Student: The target is 3-hydroxyacyl-[acyl-carrier-protein] dehydratase from Dyadobacter: MPLSNLYTITTLEQTPEQINCTLQIDAAHPVFQGHFPGSPVLPGVVQLEMVKAVLSKALGKAFALKEMSTCKFLEVLNPTETPQLTIQIQYKGVEPLDVNAVGKHGEKTYFKARASFQSII

The starting antibody Fv, with chains H: and L: each numbered sequentially, is: VH: EVQLVQSGAEVKKPGASVKVSCKASGYTFGNYFVHWVRQAPGQGLEWIGGILLLVGLEIYRRKFQGRVTMTADTSTSTVYMELSSLRSEDTAVYYCARDGDDGFGYWGQGTLVTVSS VL: DVQVTQSPSSLSASVGDRVTITCRSSQSDNFPFDFNDLSWYLHKPGKAPQLLIYEGPPLSSGVPDRFSGSGSGTDFTLTISSLQPEDFATYYCMQTYSAPLTFGQGTKVEIK

Predicted complex (target, then binder):
Amino acid sequence: MPLSNLYTITTLEQTPEQINCTLQIDAAHPVFQGHFPGSPVLPGVVQLEMVKAVLSKALGKAFALKEMSTCKFLEVLNPTETPQLTIQIQYKGVEPLDVNAVGKHGEKTYFKARASFQSII
Amino acid sequence: EVQLVQSGAEVKKPGASVKVSCKASGYTFGNYFVHWVRQAPGQGLEWIGGILLLVGLEIYRRKFQGRVTMTADTSTSTVYMELSSLRSEDTAVYYCARDGDDGFGYWGQGTLVTVSS
Amino acid sequence: DVQVTQSPSSLSASVGDRVTITCRSSQSDNFPFDFNDLSWYLHKPGKAPQLLIYEGPPLSSGVPDRFSGSGSGTDFTLTISSLQPEDFATYYCMQTYSAPLTFGQGTKVEIK
Repeated sequence: MPLSNLYTITTLEQTPEQINCTLQIDAAHPVFQGHFPGSPVLPGVVQLEMVKAVLSKALGKAFALKEMSTCKFLEVLNPTETPQLTIQIQYKGVEPLDVNAVGKHGEKTYFKARASFQSII
Repeated sequence: EVQLVQSGAEVKKPGASVKVSCKASGYTFGNYFVHWVRQAPGQGLEWIGGILLLVGLEIYRRKFQGRVTMTADTSTSTVYMELSSLRSEDTAVYYCARDGDDGFGYWGQGTLVTVSS
Repeated sequence: DVQVTQSPSSLSASVGDRVTITCRSSQSDNFPFDFNDLSWYLHKPGKAPQLLIYEGPPLSSGVPDRFSGSGSGTDFTLTISSLQPEDFATYYCMQTYSAPLTFGQGTKVEIK
């Protein structure tokens, strides 16, 4: 199953040090038939891919993960209950780009990650 | 309740390999980093590496790169650490620990690995 | 790599004493809010390390309120307000700002 159209960026606001982004999740996407039958869960790998997608859109570059020091998935995201995710990114530097990312909706924090990225030439 | 239960003590000769298991229960397996930390006699705690199965990510301390492999088996909810080309200085108690909200909140009981000729 | 240096290496104290252990990292956290990137552990021989405390969010269940952590930038402190018999152990801080994850060298708290 391709992962295309699983999520879309709906808003993106950027300052020199921060990105705030809201993403819509397609709860009807075929991936949720297999992950998991009767209990859809947004995969953590997708949540991290969302961070990379947001960085690329905001900064106009392609990135590869260089290093990760922290990654915590604090809540299970059921897209039928929570079809939106806000990703907040703080970033510094250029090569590497140091990143602190948090995924939230309402009062829940779904993930926290600290990583560095390098641009792809 | 979150529990991490490790395999029993091992005695190995230099040049051999050891594979330590860490069986997890009480949480959704694979959604958290599981780290490995060791303590050699008379020494402090030393981080070896970690695995986050959900994304297929493994990170290793540079000094162990090439000698350590971390794997997981979802059917048994078990993480493994294999350390090869053992030396006497690899004698230590090896711990698995799960990363959590506030740090490494859950630890295995430890596995003594003794490397002697 | 981020280095973490604890002070003192060891100390002797009596039950009821106030004990302070410091931890200094070689670089400050680039993102000082929303993350708890330095944590403290208690370790006794023959037992697994035990997470004690970090600065920020609420304490883990089962950690007595005599333990408190504070700090900013590169300097962090663990305080035990009134030392109890079960507190004689080796204490470690750990940073997660950047891989590799690194522990301080440890502080052994011994009975006087």

Tutor: All structures and binding changes here are computational predictions, not observations.

Student: What does the first step, L:D37G/L:Y97F/L:S98K, do?

Tutor: Initially L:D37 forms a salt bridge with target R114, L:Y97's backbone hydrogen-bonds to target S69, and L:S98 grazes that serine. The set is computed to be favorable and becomes the baseline. L:G37 gives up its bridge, L:F97 keeps the backbone bond, and L:K98 pairs with target D98. No single mutation can take the credit.

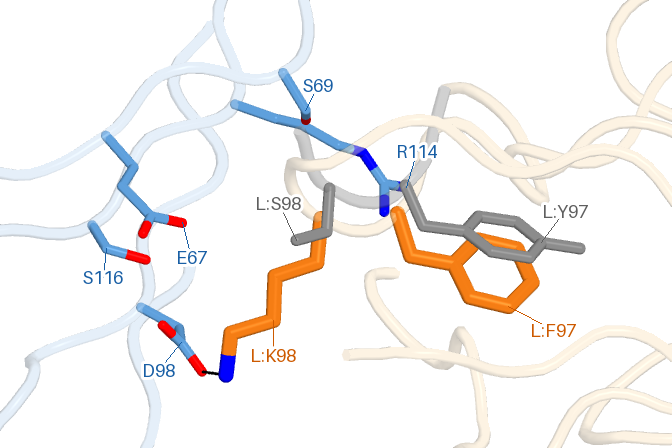
L:Y97F/L:S98K near target S69, D98 and R114, with old side chains gray, new ones orange and target residues blue. Throughout, dashed lines are the polar contacts of just the one model drawn; a bond that most other predictions lack is treated as absent in the text.

Student: What about L:F31M/L:A99L/L:L101I?

Tutor: L:F31 lies against target Q90, K92, D98, N100 and R114, L:A99 skims target E67 through S69, and L:L101 touches S69. The variant underperforms in silico, so the baseline stays. L:M31 and L:L99 both make contacts, but L:I101 loses target S69. Losing that contact or the aromatic ring may be the cost.

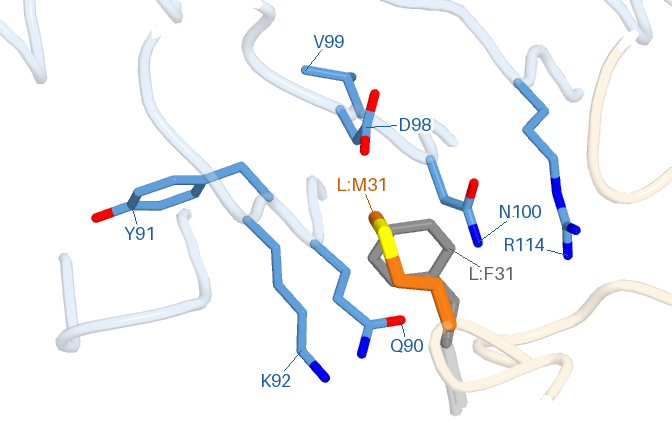
L:F31M among target Q90, K92, N100 and R114.

Student: And H:L57Y alone?

Tutor: H:L57 rests against target M68. Tyrosine is favored by the calculation and is kept. It retains that contact, reaches target L65 and hydrogen-bonds to the M68 backbone. The site probably suits a ring that covers nonpolar surface while offering a hydroxyl.

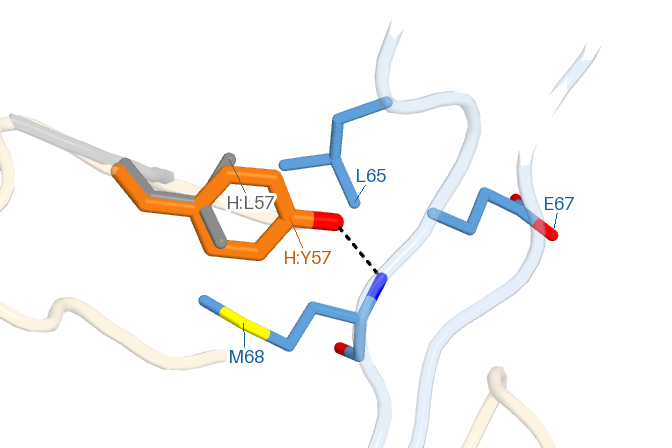
H:L57Y beside target L65, E67 and M68.

Student: How does H:D101E/L:D34S/L:L101H fare?

Tutor: Both aspartates only brush the target, while L:L101 touches target S69. This combination outperforms the baseline in silico and replaces it. H:E101 remains peripheral, L:S34 hydrogen-bonds to target N100, and L:H101 adds a bond to target S69's backbone. L:N36 also engages target T70 and K72. Better-matched polar groups plausibly explain the shared gain.

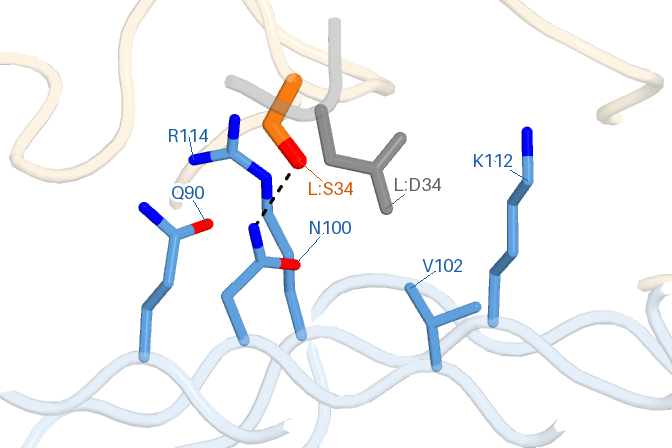
L:D34S near target N100, V102 and K112.

Student: What happens with L:F31Y/L:G37Y/L:K98F?

Tutor: L:F31 covers target Q90 through K92 and D98 through N100, L:G37 grazes target R114, and L:K98 pairs with target D98. The step is strongly disfavored by the calculation and is dropped. L:Y31 hydrogen-bonds to target D98, L:Y37 finds no steady partner, and L:F98 meets target R114. Meanwhile H:N31 and H:Y32 lose contacts, suggesting that the added bulk shifts the binder.

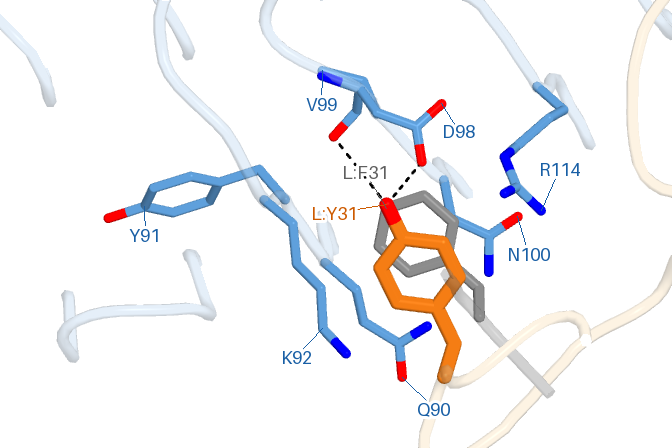
L:F31Y among target Q90, K92, D98 and N100.

Student: And H:F33M/H:D99T/H:D102E?

Tutor: H:F33 spans target M68, T70 and C71. H:D99 hydrogen-bonds to target T70 and forms a salt bridge with K72, while H:D102 has no stable contact. The set is computed to be highly unfavorable and is discarded. H:M33 keeps only target T70, and the other two merely graze the target. Lost ring packing and charge pairing are both plausible causes.

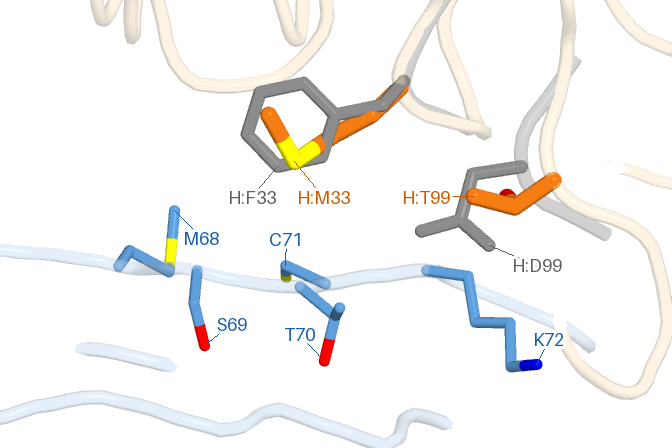
H:F33M/H:D99T along target M68 through K72.

Student: What does H:V55N do?

Tutor: H:V55 nestles against target V45, L48 and F73. Asparagine underperforms in silico, so valine stays. The amide makes only glancing contacts, probably because this nonpolar patch cannot replace its hydrogen bonds to water.

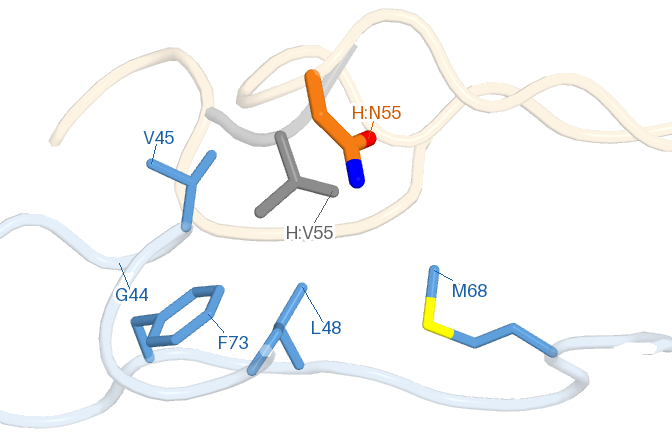
H:V55N facing target V45, L48 and F73.

Student: How about H:Y32L/H:F33R/L:A99L?

Tutor: H:Y32 leans on target K72 and L74, H:F33 on target M68, T70 and C71, and L:A99 on target E67 and S69. The variant underperforms by a wide margin in silico and is set aside. L:L99 adds a backbone bond, but H:L32 disengages and H:R33 lies against target K72. Trading a well-seated ring for a positive charge beside lysine may be costly.

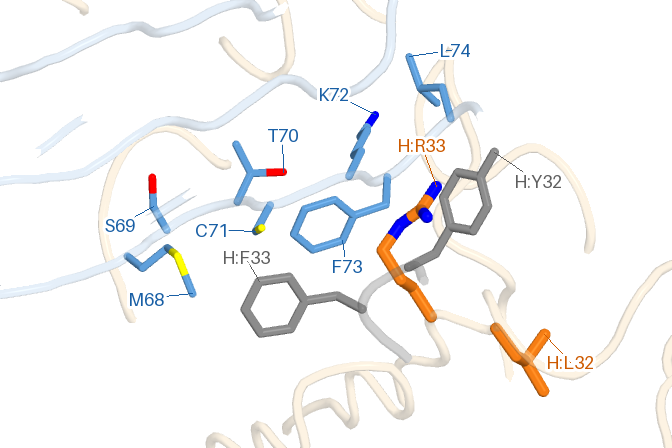
H:Y32L/H:F33R near target M68, C71, K72 and L74.

Student: And L:A99V by itself?

Tutor: L:A99 touches target E67 and S69. The mutation is computed to be about neutral, and alanine is retained. Valine meets the same residues, so its extra carbons apparently add little.

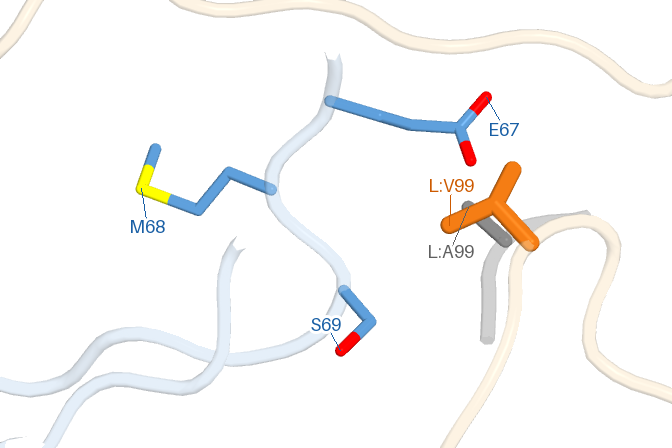
L:A99V beside target E67 and S69.

Student: What comes of H:Y32D?

Tutor: H:Y32 lies along target K72 and L74. The calculation finds little difference, and the baseline stands. H:D32 has no steady contact and H:N31 loses target F73, while L:Y54 gains a hydrogen bond to target K72. The lost contacts seem either minor or compensated.

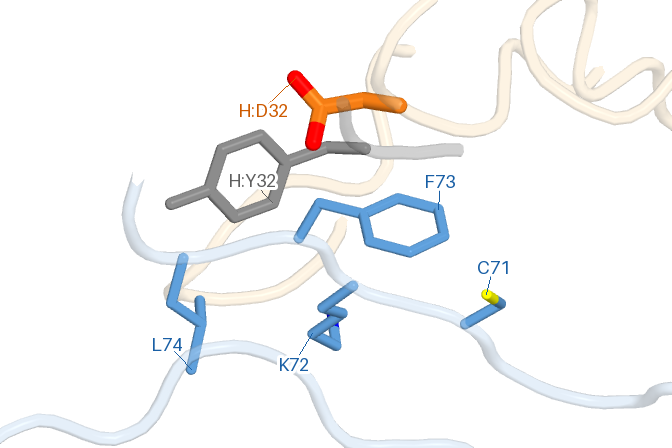
H:Y32D near target K72, F73 and L74.

Student: What about H:D99W/H:E101Q/L:K98N?

Tutor: H:D99 bonds with target T70 and K72, H:E101 skims target K72 and K112, and L:K98 pairs with target D98. This step is heavily disfavored by the calculation and is not kept. No reliable bound arrangement emerges, so new contacts cannot explain it. One guess is that bulky tryptophan cannot fit the aspartate's polar site.

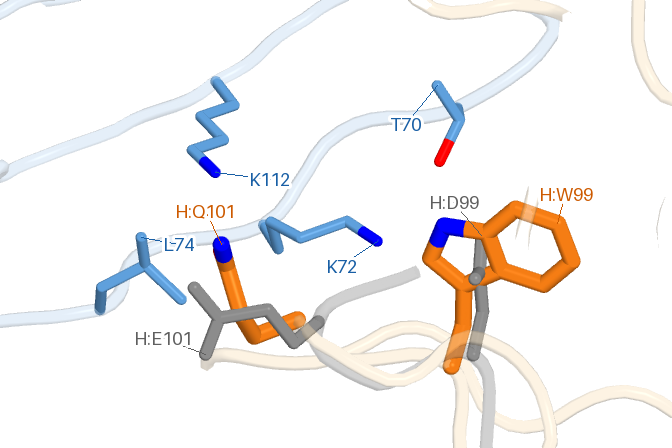
H:D99W/H:E101Q, overlaid on the baseline's pose, near target T70, K72 and K112.

Student: And H:L52F/L:F35N/L:L59R?

Tutor: H:L52 touches target C71, L:F35 spreads over target T70, N100, V102 and K112 through R114, and L:L59 has no steady partner. The set is computed to be unfavorable, leaving the baseline unchanged. H:F52 adds target F73 and L:R59 stays unengaged, but L:N35 retains only its backbone bond to target R114. Losing the ring's broad coverage is the likeliest cause.

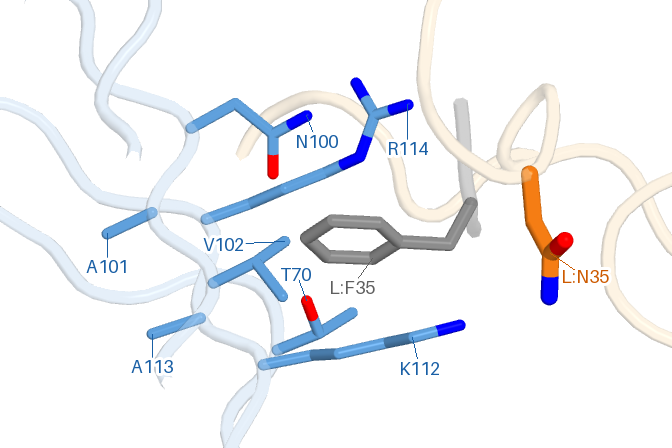
L:F35N among target T70, N100, K112 and R114.

Student: What does L:K98S do alone?

Tutor: L:K98 forms a salt bridge with target D98. Serine performs about equally in silico, and lysine stays. L:S98 only brushes target S69, so the bridge appears dispensable, perhaps because water competes for both charges.

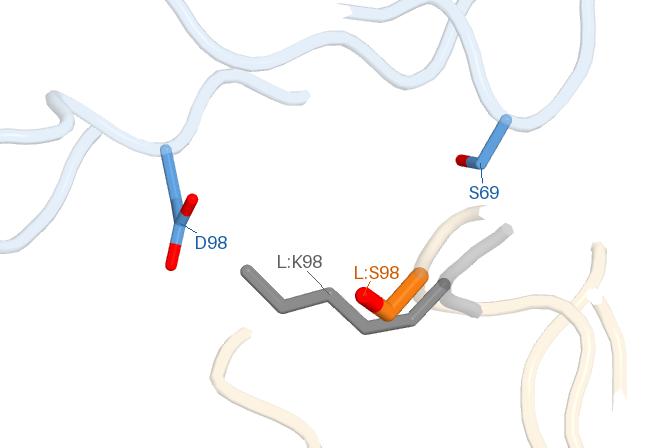
L:K98S with target S69 and D98.

Student: How does L:A99H compare?

Tutor: L:A99 sits against target E67 and S69. Histidine is disfavored by the calculation and is dropped. It keeps only target E67. H:I59 and L:F97 lose contacts too, but they also do with valine here, so losing target S69 or fitting a ring poorly is a better explanation.

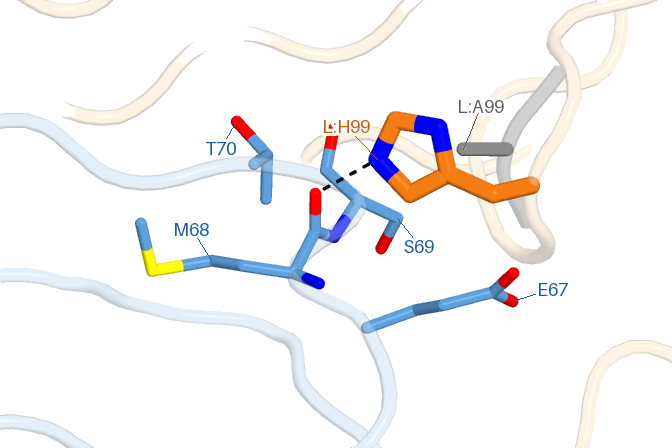
L:A99H beside target E67 through T70.

Student: And H:F33M/L:D29E/L:T96V?

Tutor: H:F33 covers target M68, T70 and C71, L:D29 pairs with target R114, and L:T96 grazes target S69. The variant underperforms sharply in silico and is discarded. L:V96 gains a backbone bond to target R114, but H:M33 again keeps only target T70, L:E29 loses the salt bridge, and neighboring loop contacts rearrange. Any of these disruptions could contribute.

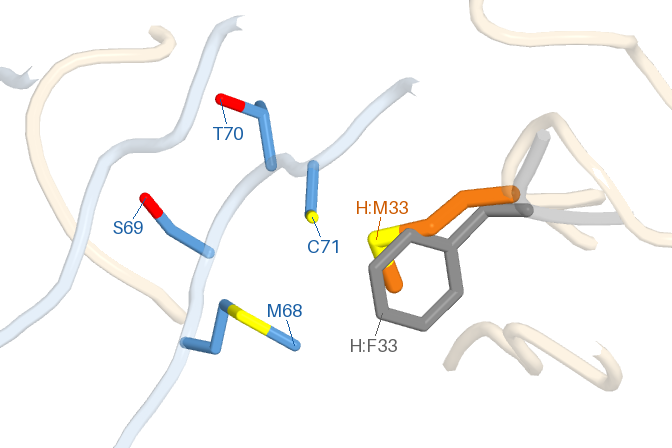
H:F33M near target M68, T70 and C71.

Student: Which design comes out best overall?

Tutor: The baseline from step four, carrying H:L57Y/H:D101E and L:D34S/L:D37G/L:Y97F/L:S98K/L:L101H, far outperforms the start in silico. Its sequence is: VH: EVQLVQSGAEVKKPGASVKVSCKASGYTFGNYFVHWVRQAPGQGLEWIGGILLLVGYEIYRRKFQGRVTMTADTSTSTVYMELSSLRSEDTAVYYCARDGEDGFGYWGQGTLVTVSS VL: DVQVTQSPSSLSASVGDRVTITCRSSQSDNFPFSFNGLSWYLHKPGKAPQLLIYEGPPLSSGVPDRFSGSGSGTDFTLTISSLQPEDFATYYCMQTFKAPHTFGQGTKVEIK

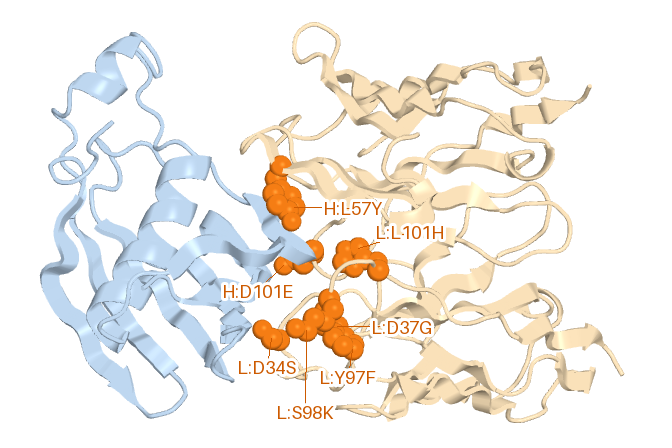
The final complex, with the target pale blue, the binder pale orange and mutated side chains as orange spheres.

Student: What does this target want from a binder?

Tutor: The predictions favor nonpolar packing combined with well-placed hydrogen bonds along the target's strands. Single mutations give the clearest evidence: tyrosine at H:57 against target M68, and a nonpolar side chain at H:55 against target V45, L48 and F73.

Combined mutations suggest keeping phenylalanines at H:33, L:31 and L:35, aspartates at H:99 and L:29 opposite target K72 and R114, and the hydrogen-bonding L:S34 and L:H101 opposite target N100 and S69.

H:32 tolerates aspartate, L:98 serine and L:99 valine, without predicted gain. The calculations argue against asparagine at H:55, histidine at L:99, and combinations that replace those phenylalanines or paired aspartates, even when new contacts appear elsewhere.